Designing a minibinder against a bacterial thioesterase

Our target is 4-hydroxybenzoyl-CoA thioesterase from Bradyrhizobium. The site is an exposed strand, flanked by a helical patch with aromatic side chains and by a stretch rich in positive charge.

The target's sequence: MTAFSYSRRLNWSECDPGGIVFFPNYAKWAVDGLNEMLQAGGYTPNGKLPDGGTEGIPCVEFNMRFFDAPHLNAMVDHQIVVRRIGKSSFTLCHLFSGDGRSYAEVLDTRVWAVHGERGLRKSALPPEVLAILNTRKDPVSGE

The starting binder, 66 residues long: GEDETLVLFVKDPYGNRIEITLTKNPDDGTLELRARYLDDDPTYYYDFFLEILIKYDPPILDFLRQ

Backbone model:
């Protein structure tokens, strides 16, 4: 299937005082989901390149839409599709749902970056990363 | 009608500017949060939107709970 999927429990430490998800945790879940998807496709980001340089996949734009809220101990289903692939960037669409409800949608725009003399600079997506992203690309949005 | 919109301008630890926009849809109450770097080529990319959202949580949370 195009979507990459897995589930998590909303833990006590991820809730606000009202007993629902503390919304900044969606940013953490987006990072975790990206890493789960890449690792499942055989790429493990480790921060080091063969030449001793550093790699990163920083987020440059983050868009969250909130429809409903999971409560403490809810099982949250997390689906990821790739919405867009550029030369150095890509956008993931994360859907969080459970108990027949849609909780939130997150658009997560990432840039492939490598360490340069003045800090991390954007660079073209490596072929192995691009291959994984293409397996998860929404068929309606492109090829 | 008026949409409720809150705009925050913040900086990451390297001084890169980030715009946070919160919008409440007046028709169905759907809440949207957008965070993006304002510069196309920042000096450093800083992957800590979680940390930034936590730091500015009080005004964001007030807006979301309306």
């Amino acid at each position: 299937m195009t979507a990459f999927s897995y589930s998590r429990r909303l833990n006590w430490s991820e809730c606000d005082p009202g007993g629902i998800v503390f919304f900044p945790n969606y940013a953490k879940w987006a990072v975790d989901g990206l890493n789960e998807m890449l690792q499942a496709g055989g790429y493990t980001p480790n921060g080091k390149l063969p030449d001793g340089g550093t790699e990163g996949i920083p987020c440059v734009e983050f868009n969250m839409r909130f429809f409903d809220a999971p409560h403490l101990n809810a099982m949250v289903d997390h689906q990821i599709v790739v919405r867009r692939i550029g030369k150095s960037s890509f956008t993931l669409c994360h859907l969080f749902s459970g108990d027949g409800r849609s909780y939130a949608e997150v658009l997560d725009t990432r840039v492939w970056a490598v360490h340069g003399e003045r800090g991390l600079r954007k660079s073209a997506l490596p072929p192995e990363v691009l291959a994984i992203l293409n397996t998860r690309k929404d068929p309606v949005s492109g090829e | 009608g008026e949409d409720e919109t809150l705009v925050l301008f913040v900086k990451d630890p390297y001084g890169n500017r980030i715009e946070i926009t919160l919008t409440k849809n007046p028709d169905d109450g759907t809440l949207e949060l957008r965070a993006r770097y304002l510069d196309d080529d920042p000096t450093y990319y800083y992957d800590f939107f979680l940390e930034i959202l936590i730091k500015y949580d009080p005004p964001i949370l007030d807006f979301l709970r309306q």

The structures here are computed, and every verdict on binding is a prediction drawn from a modelled interface, with nothing measured.

At the start, the binder's third strand pairs with the target's backbone from Val60 to Phe66. Its helix lies over the target's Phe23 and Pro24, and the connecting loop reaches toward target residues Arg118 to Lys122. Every mutation is in the binder, and each trial is made on, and compared with, the best design so far.

We begin with lysine in place of Leu31, which is predicted to be advantageous. This strand position keeps its backbone hydrogen bond to the target's Phe66 but gives up leucine's packing against that residue. The contacts don't explain the gain, though the spot may suit a polar side chain. We keep Lys31.

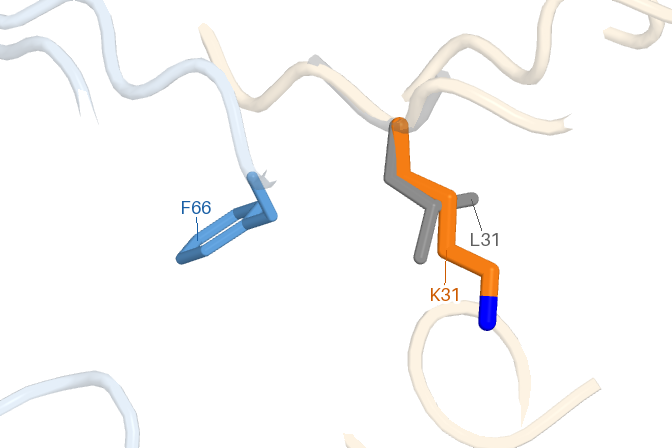
Lysine in place of Leu31 beside target Phe66, with the old side chain gray, the new one orange and the target blue. The close-ups each come from a single predicted structure, whose polar contacts are dashed; the text counts only contacts that most of the models share.

Next come glutamate in place of Asp47 and tyrosine in place of Leu50, and the result is more likely to bind, by the model. In the loop, Asp47 rested on the target's Leu120, while Glu47 only grazes target residues Gly56 to Pro58. On the helix, Tyr50 retains the target's Pro24 and Lys28 and trades Ala27 for Asn25. A ring with a hydroxyl may suit that partly polar surface, but we can't divide the credit. Both mutations carry forward.

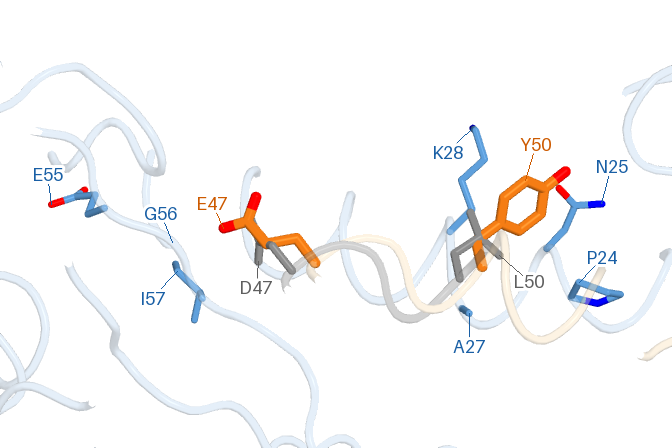
Tyrosine in place of Leu50 and glutamate in place of Asp47, with target Pro24, Asn25, Lys28, Gly56 and Ile57.

Phenylalanine in place of Leu64 is predicted to be tolerated, with no real gain. Leucine on the helix lay against the target's Phe23 and Phe66, whereas the ring just brushes Phe66. Packing gained elsewhere may offset the losses, which include a salt bridge to target Asp16. Leu64 stays.

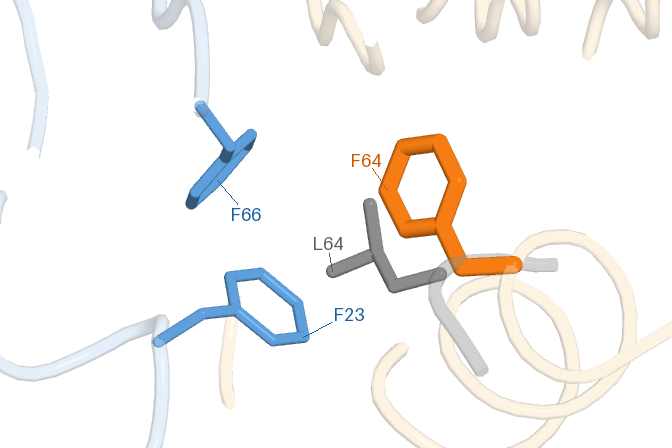
Phenylalanine in place of Leu64, near target Phe23 and Phe66.

With histidine in place of Arg34, the model finds the design more likely to bind. On the strand, arginine's salt bridge to the target's Glu61 gives way to a hydrogen bond and packing there, while contact with target Asn63 remains. A compact polar ring seems to fit better than a long charged chain. We adopt His34.

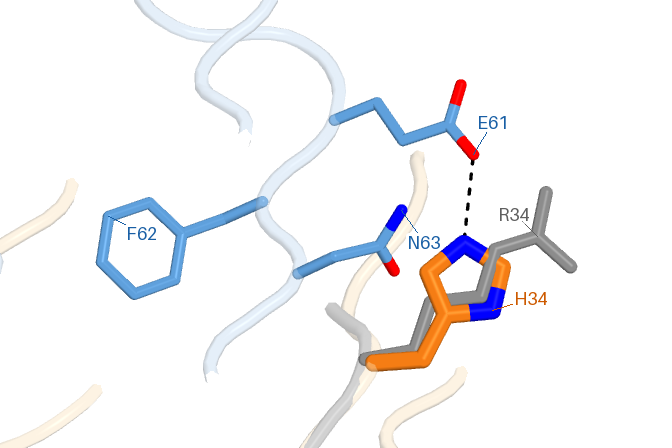
Histidine in place of Arg34, opposite target Glu61, Phe62 and Asn63.

Serine in place of His34 is predicted to be damaging. Serine hydrogen bonds to the target's Asn63, but loses the bond to target Glu61 and the packing against both. Polarity alone is apparently insufficient without the ring's coverage, and His34 remains.

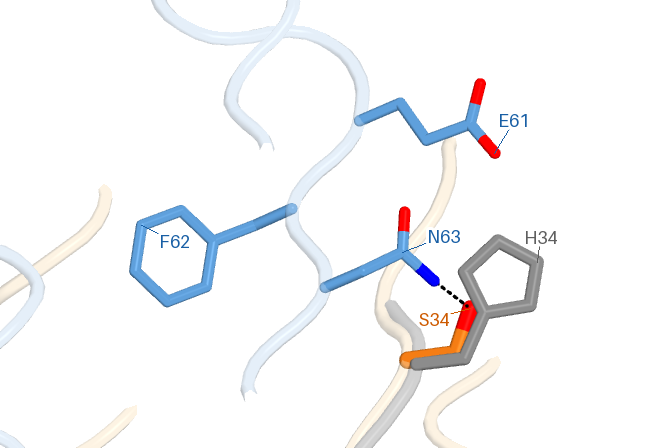
Serine in place of His34, opposite target Glu61, Phe62 and Asn63.

Isoleucine in place of Leu33 leaves the design less likely to bind, by the model. The backbone bond to the target's Met64 survives, but the side chain shifts from Met64 to target Phe23 and Phe66. Meanwhile the binder's Leu53, Asp57 and Leu61 lose contact with Phe23, suggesting that the different branching disturbs how the helix sits.

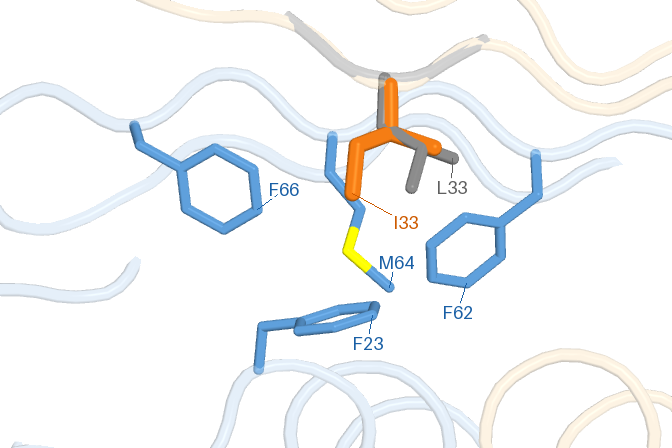
Isoleucine in place of Leu33, among target Phe23, Phe62, Met64 and Phe66.

In the loop, leucine in place of Thr43 is predicted to be damaging. Either residue only skims the target's Leu120 and Arg121, so the contacts offer no explanation. Perhaps a greasy side chain is a liability where it has little to bury itself against.

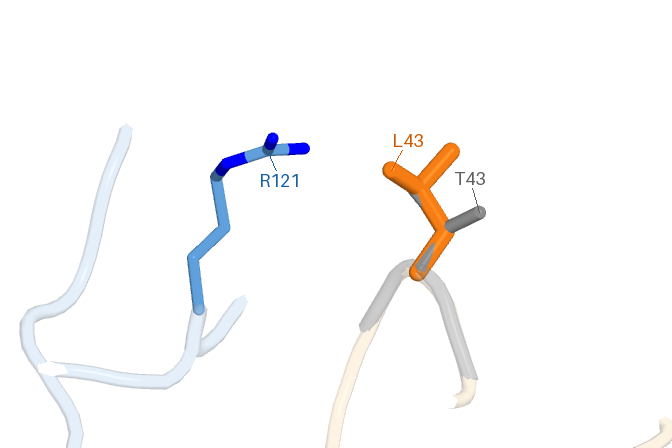
Leucine in place of Thr43, near target Arg121.

Aspartate in place of Arg17 makes binding less likely, by the model. Neither residue, on the binder's second strand, has a lasting contact with the target. Yet the binder's Asp41 loses its salt bridge to target Lys122, and its Tyr45 loses both packing there and a backbone bond to target Leu120. The charge reversal may unsettle the loop indirectly.

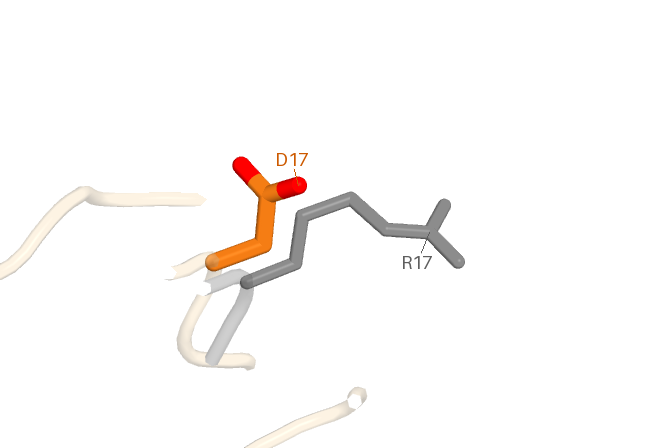
Aspartate in place of Arg17, with no target residue close enough to draw.

Together, glycine in place of Ala35 and serine in place of Asp57 are predicted to be tolerated, leaving things about level. Gly35 preserves the strand's backbone bond to the target's Phe62, and Ser57 on the helix still meets target Phe22 and Phe23. The smaller residues seem to do much the same work, and the best design so far stands.

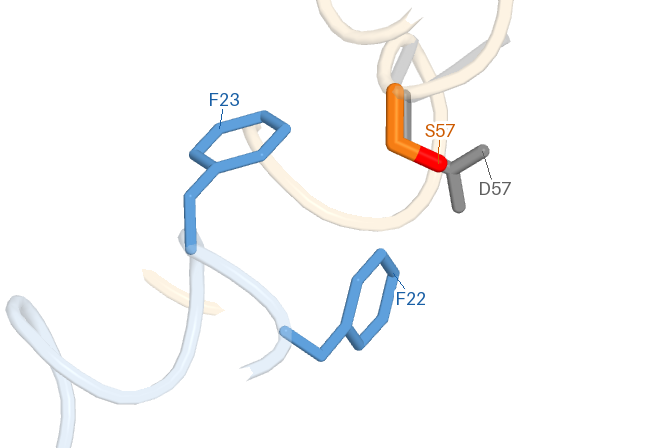
Serine in place of Asp57, beside target Phe22 and Phe23.

By the model, serine in place of Thr30 makes the design less likely to bind. Threonine at this end of the strand leans on the target's Phe67, while serine merely brushes target Phe66. The missing methyl group probably supplied a useful nonpolar contact.

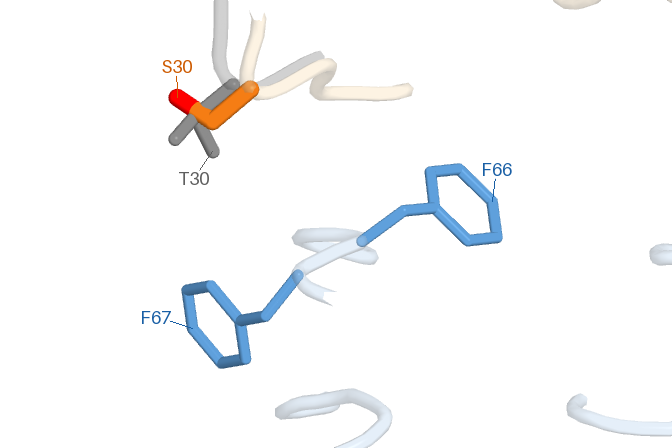
Serine in place of Thr30, near target Phe66 and Phe67.

Tryptophan in place of Glu32 is predicted to be damaging. Both lie against the target's Arg65, but tryptophan removes the complementary negative charge, and the binder's Leu53 comes away from target Phe23. Either loss might outweigh the new contacts that appear elsewhere with target Phe66 and Arg118.

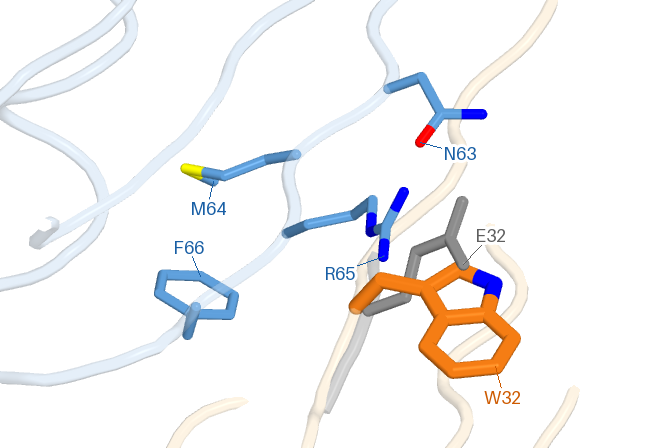
Tryptophan in place of Glu32, across from target Asn63 through Phe66.

With alanine in place of Leu33, the design is far less likely to bind, by the model. The backbone bond to the target's Met64 holds, but the packing on it vanishes, and the binder's Leu53 and Asp57 leave target Phe23. Taken with isoleucine, this suggests that leucine's size and shape both help seat the strand and helix.

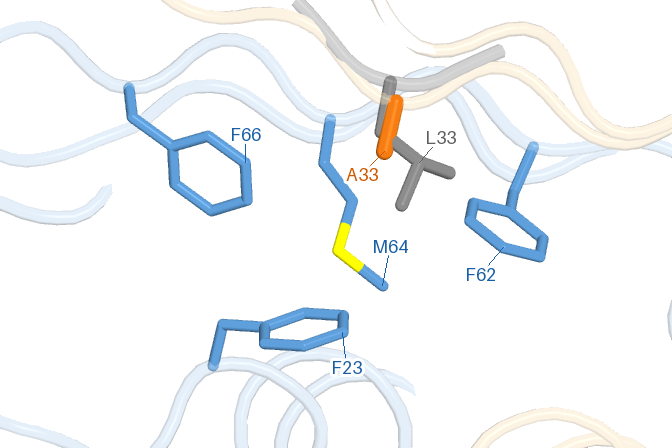
Alanine in place of Leu33, among target Phe23, Phe62, Met64 and Phe66.

Proline in place of Asp40 is predicted to be damaging. Neither residue steadily touches the target, but neighbouring contacts shift. The binder's Tyr44 loses packing on target Arg121, its Tyr45 loses the backbone bond to target Leu120, and its Glu47 moves from Leu120 to target Pro58. Proline's constrained backbone may reshape the loop.

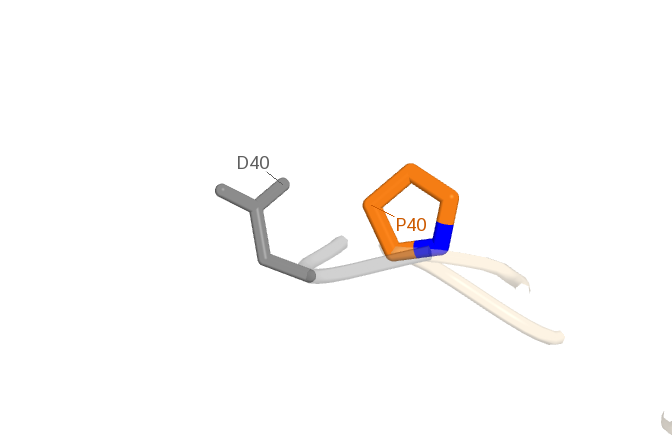
Proline in place of Asp40, with no target residue near enough to show.

Now take leucine in place of Tyr37 and alanine in place of Phe49: the model makes this design less likely to bind. Leu37 keeps the strand's backbone bond and packing with the target's Val60, and Ala49 on the helix still touches target Cys59 and Phe62. Smaller side chains presumably cover these partners less fully, though this trial can't apportion the blame.

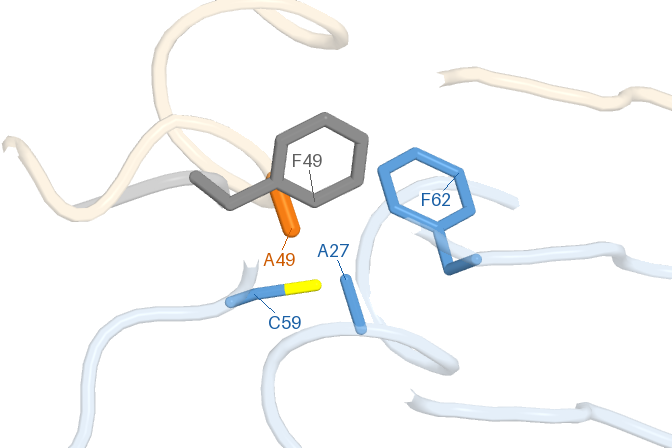
Alanine in place of Phe49, with target Ala27, Cys59 and Phe62.

Alanine in place of Tyr46 is predicted to be severely damaging. This loop tyrosine hardly touches the target's Pro58, and alanine is similarly detached. However, the binder's Asp41 loses its salt bridge to target Lys122, and its Tyr44 stops resting on target Arg118 and Arg121. The ring may brace the loop so that its neighbours can reach the target.

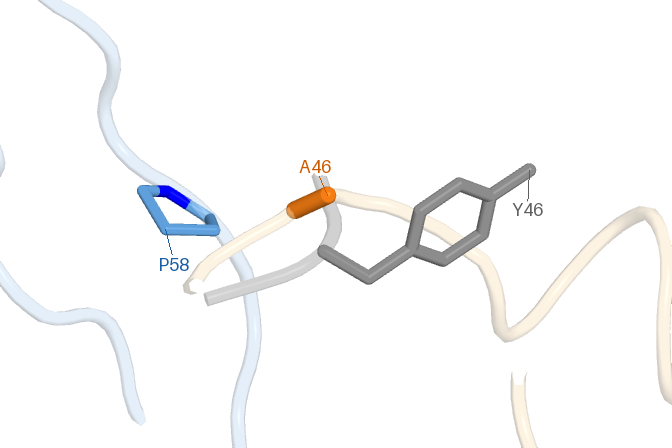
Alanine in place of Tyr46, near target Pro58.

Phenylalanine in place of Tyr37 gives a design less likely to bind, by the model. The backbone bond and packing with the target's Val60 persist, so the contacts don't account for it. Both replacements tried here lack tyrosine's hydroxyl, which hints that it has a role.

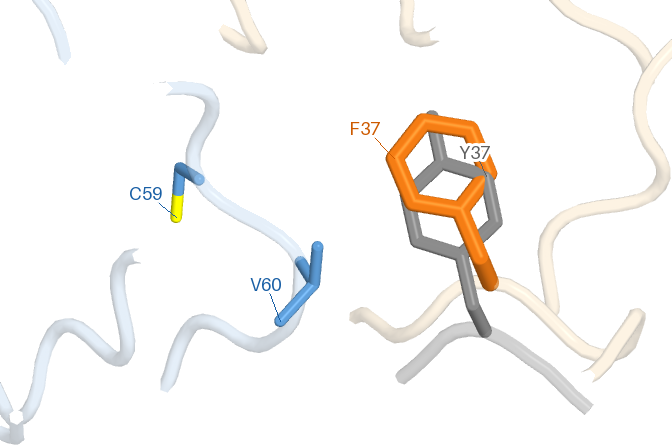
Phenylalanine in place of Tyr37, beside target Cys59 and Val60.

Threonine in place of Ala35, combined with glutamate in place of Asp41, is predicted to be highly damaging. Thr35 maintains the backbone bond to the target's Phe62, but Glu41 loses the salt bridge to target Lys122. The binder's Tyr44 also shifts from target Arg118, Gly119 and Arg121 to Pro58 and Val60. Crowding on the strand, a longer acid in the loop, or both could be responsible.

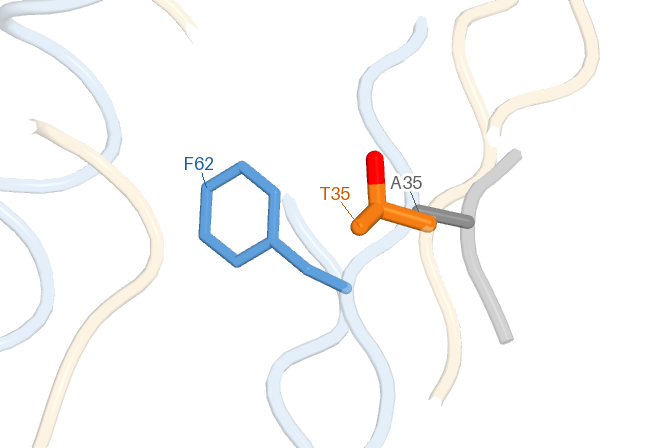
Threonine in place of Ala35, beside target Phe62.

The best design overall carries Lys31, His34, Glu47 and Tyr50. By the model it is far more likely to bind than the start, and its interface is predicted with confidence.

Its sequence: GEDETLVLFVKDPYGNRIEITLTKNPDDGTKELHARYLDDDPTYYYEFFYEILIKYDPPILDFLRQ

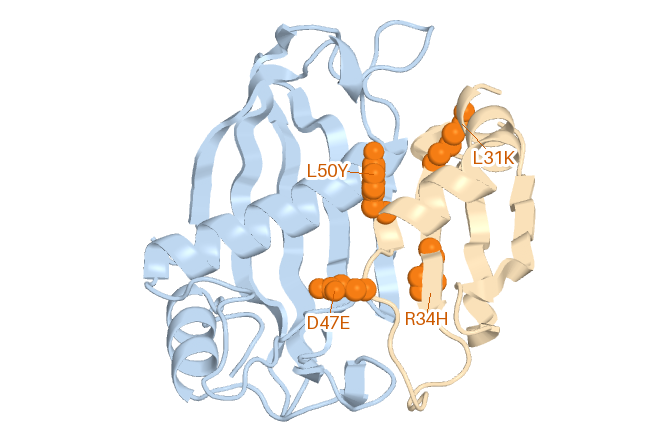
The final complex, with the target pale blue, the binder pale orange and the side chains that differ from the start as orange spheres.

So what does this target want? The predictions favor a binder strand paired along the target's Val60 to Phe66, with closely fitted side chains: threonine at 30 against target Phe67, glutamate at 32 beside target Arg65, leucine at 33 on target Met64, histidine at 34 across target Glu61 and Asn63, and tyrosine at 37 on target Val60. At 31, they prefer lysine to leucine.

They also favor a largely nonpolar helix face over the target's Phe23 and Pro24, with the binder's Phe49 retained and its Tyr50 accompanied by Glu47. In the binder's loop, Asp41, Tyr44 and Tyr45 hold the target's basic stretch, apparently supported by the binder's Arg17, Asp40 and Tyr46. The predictions argue against shrinking or reshaping the binder's Leu33, trimming its Thr30, His34 or Tyr37, putting a bulky ring at 32 or a greasy chain at 43, and assuming that a residue is free to change because it scarcely touches the target.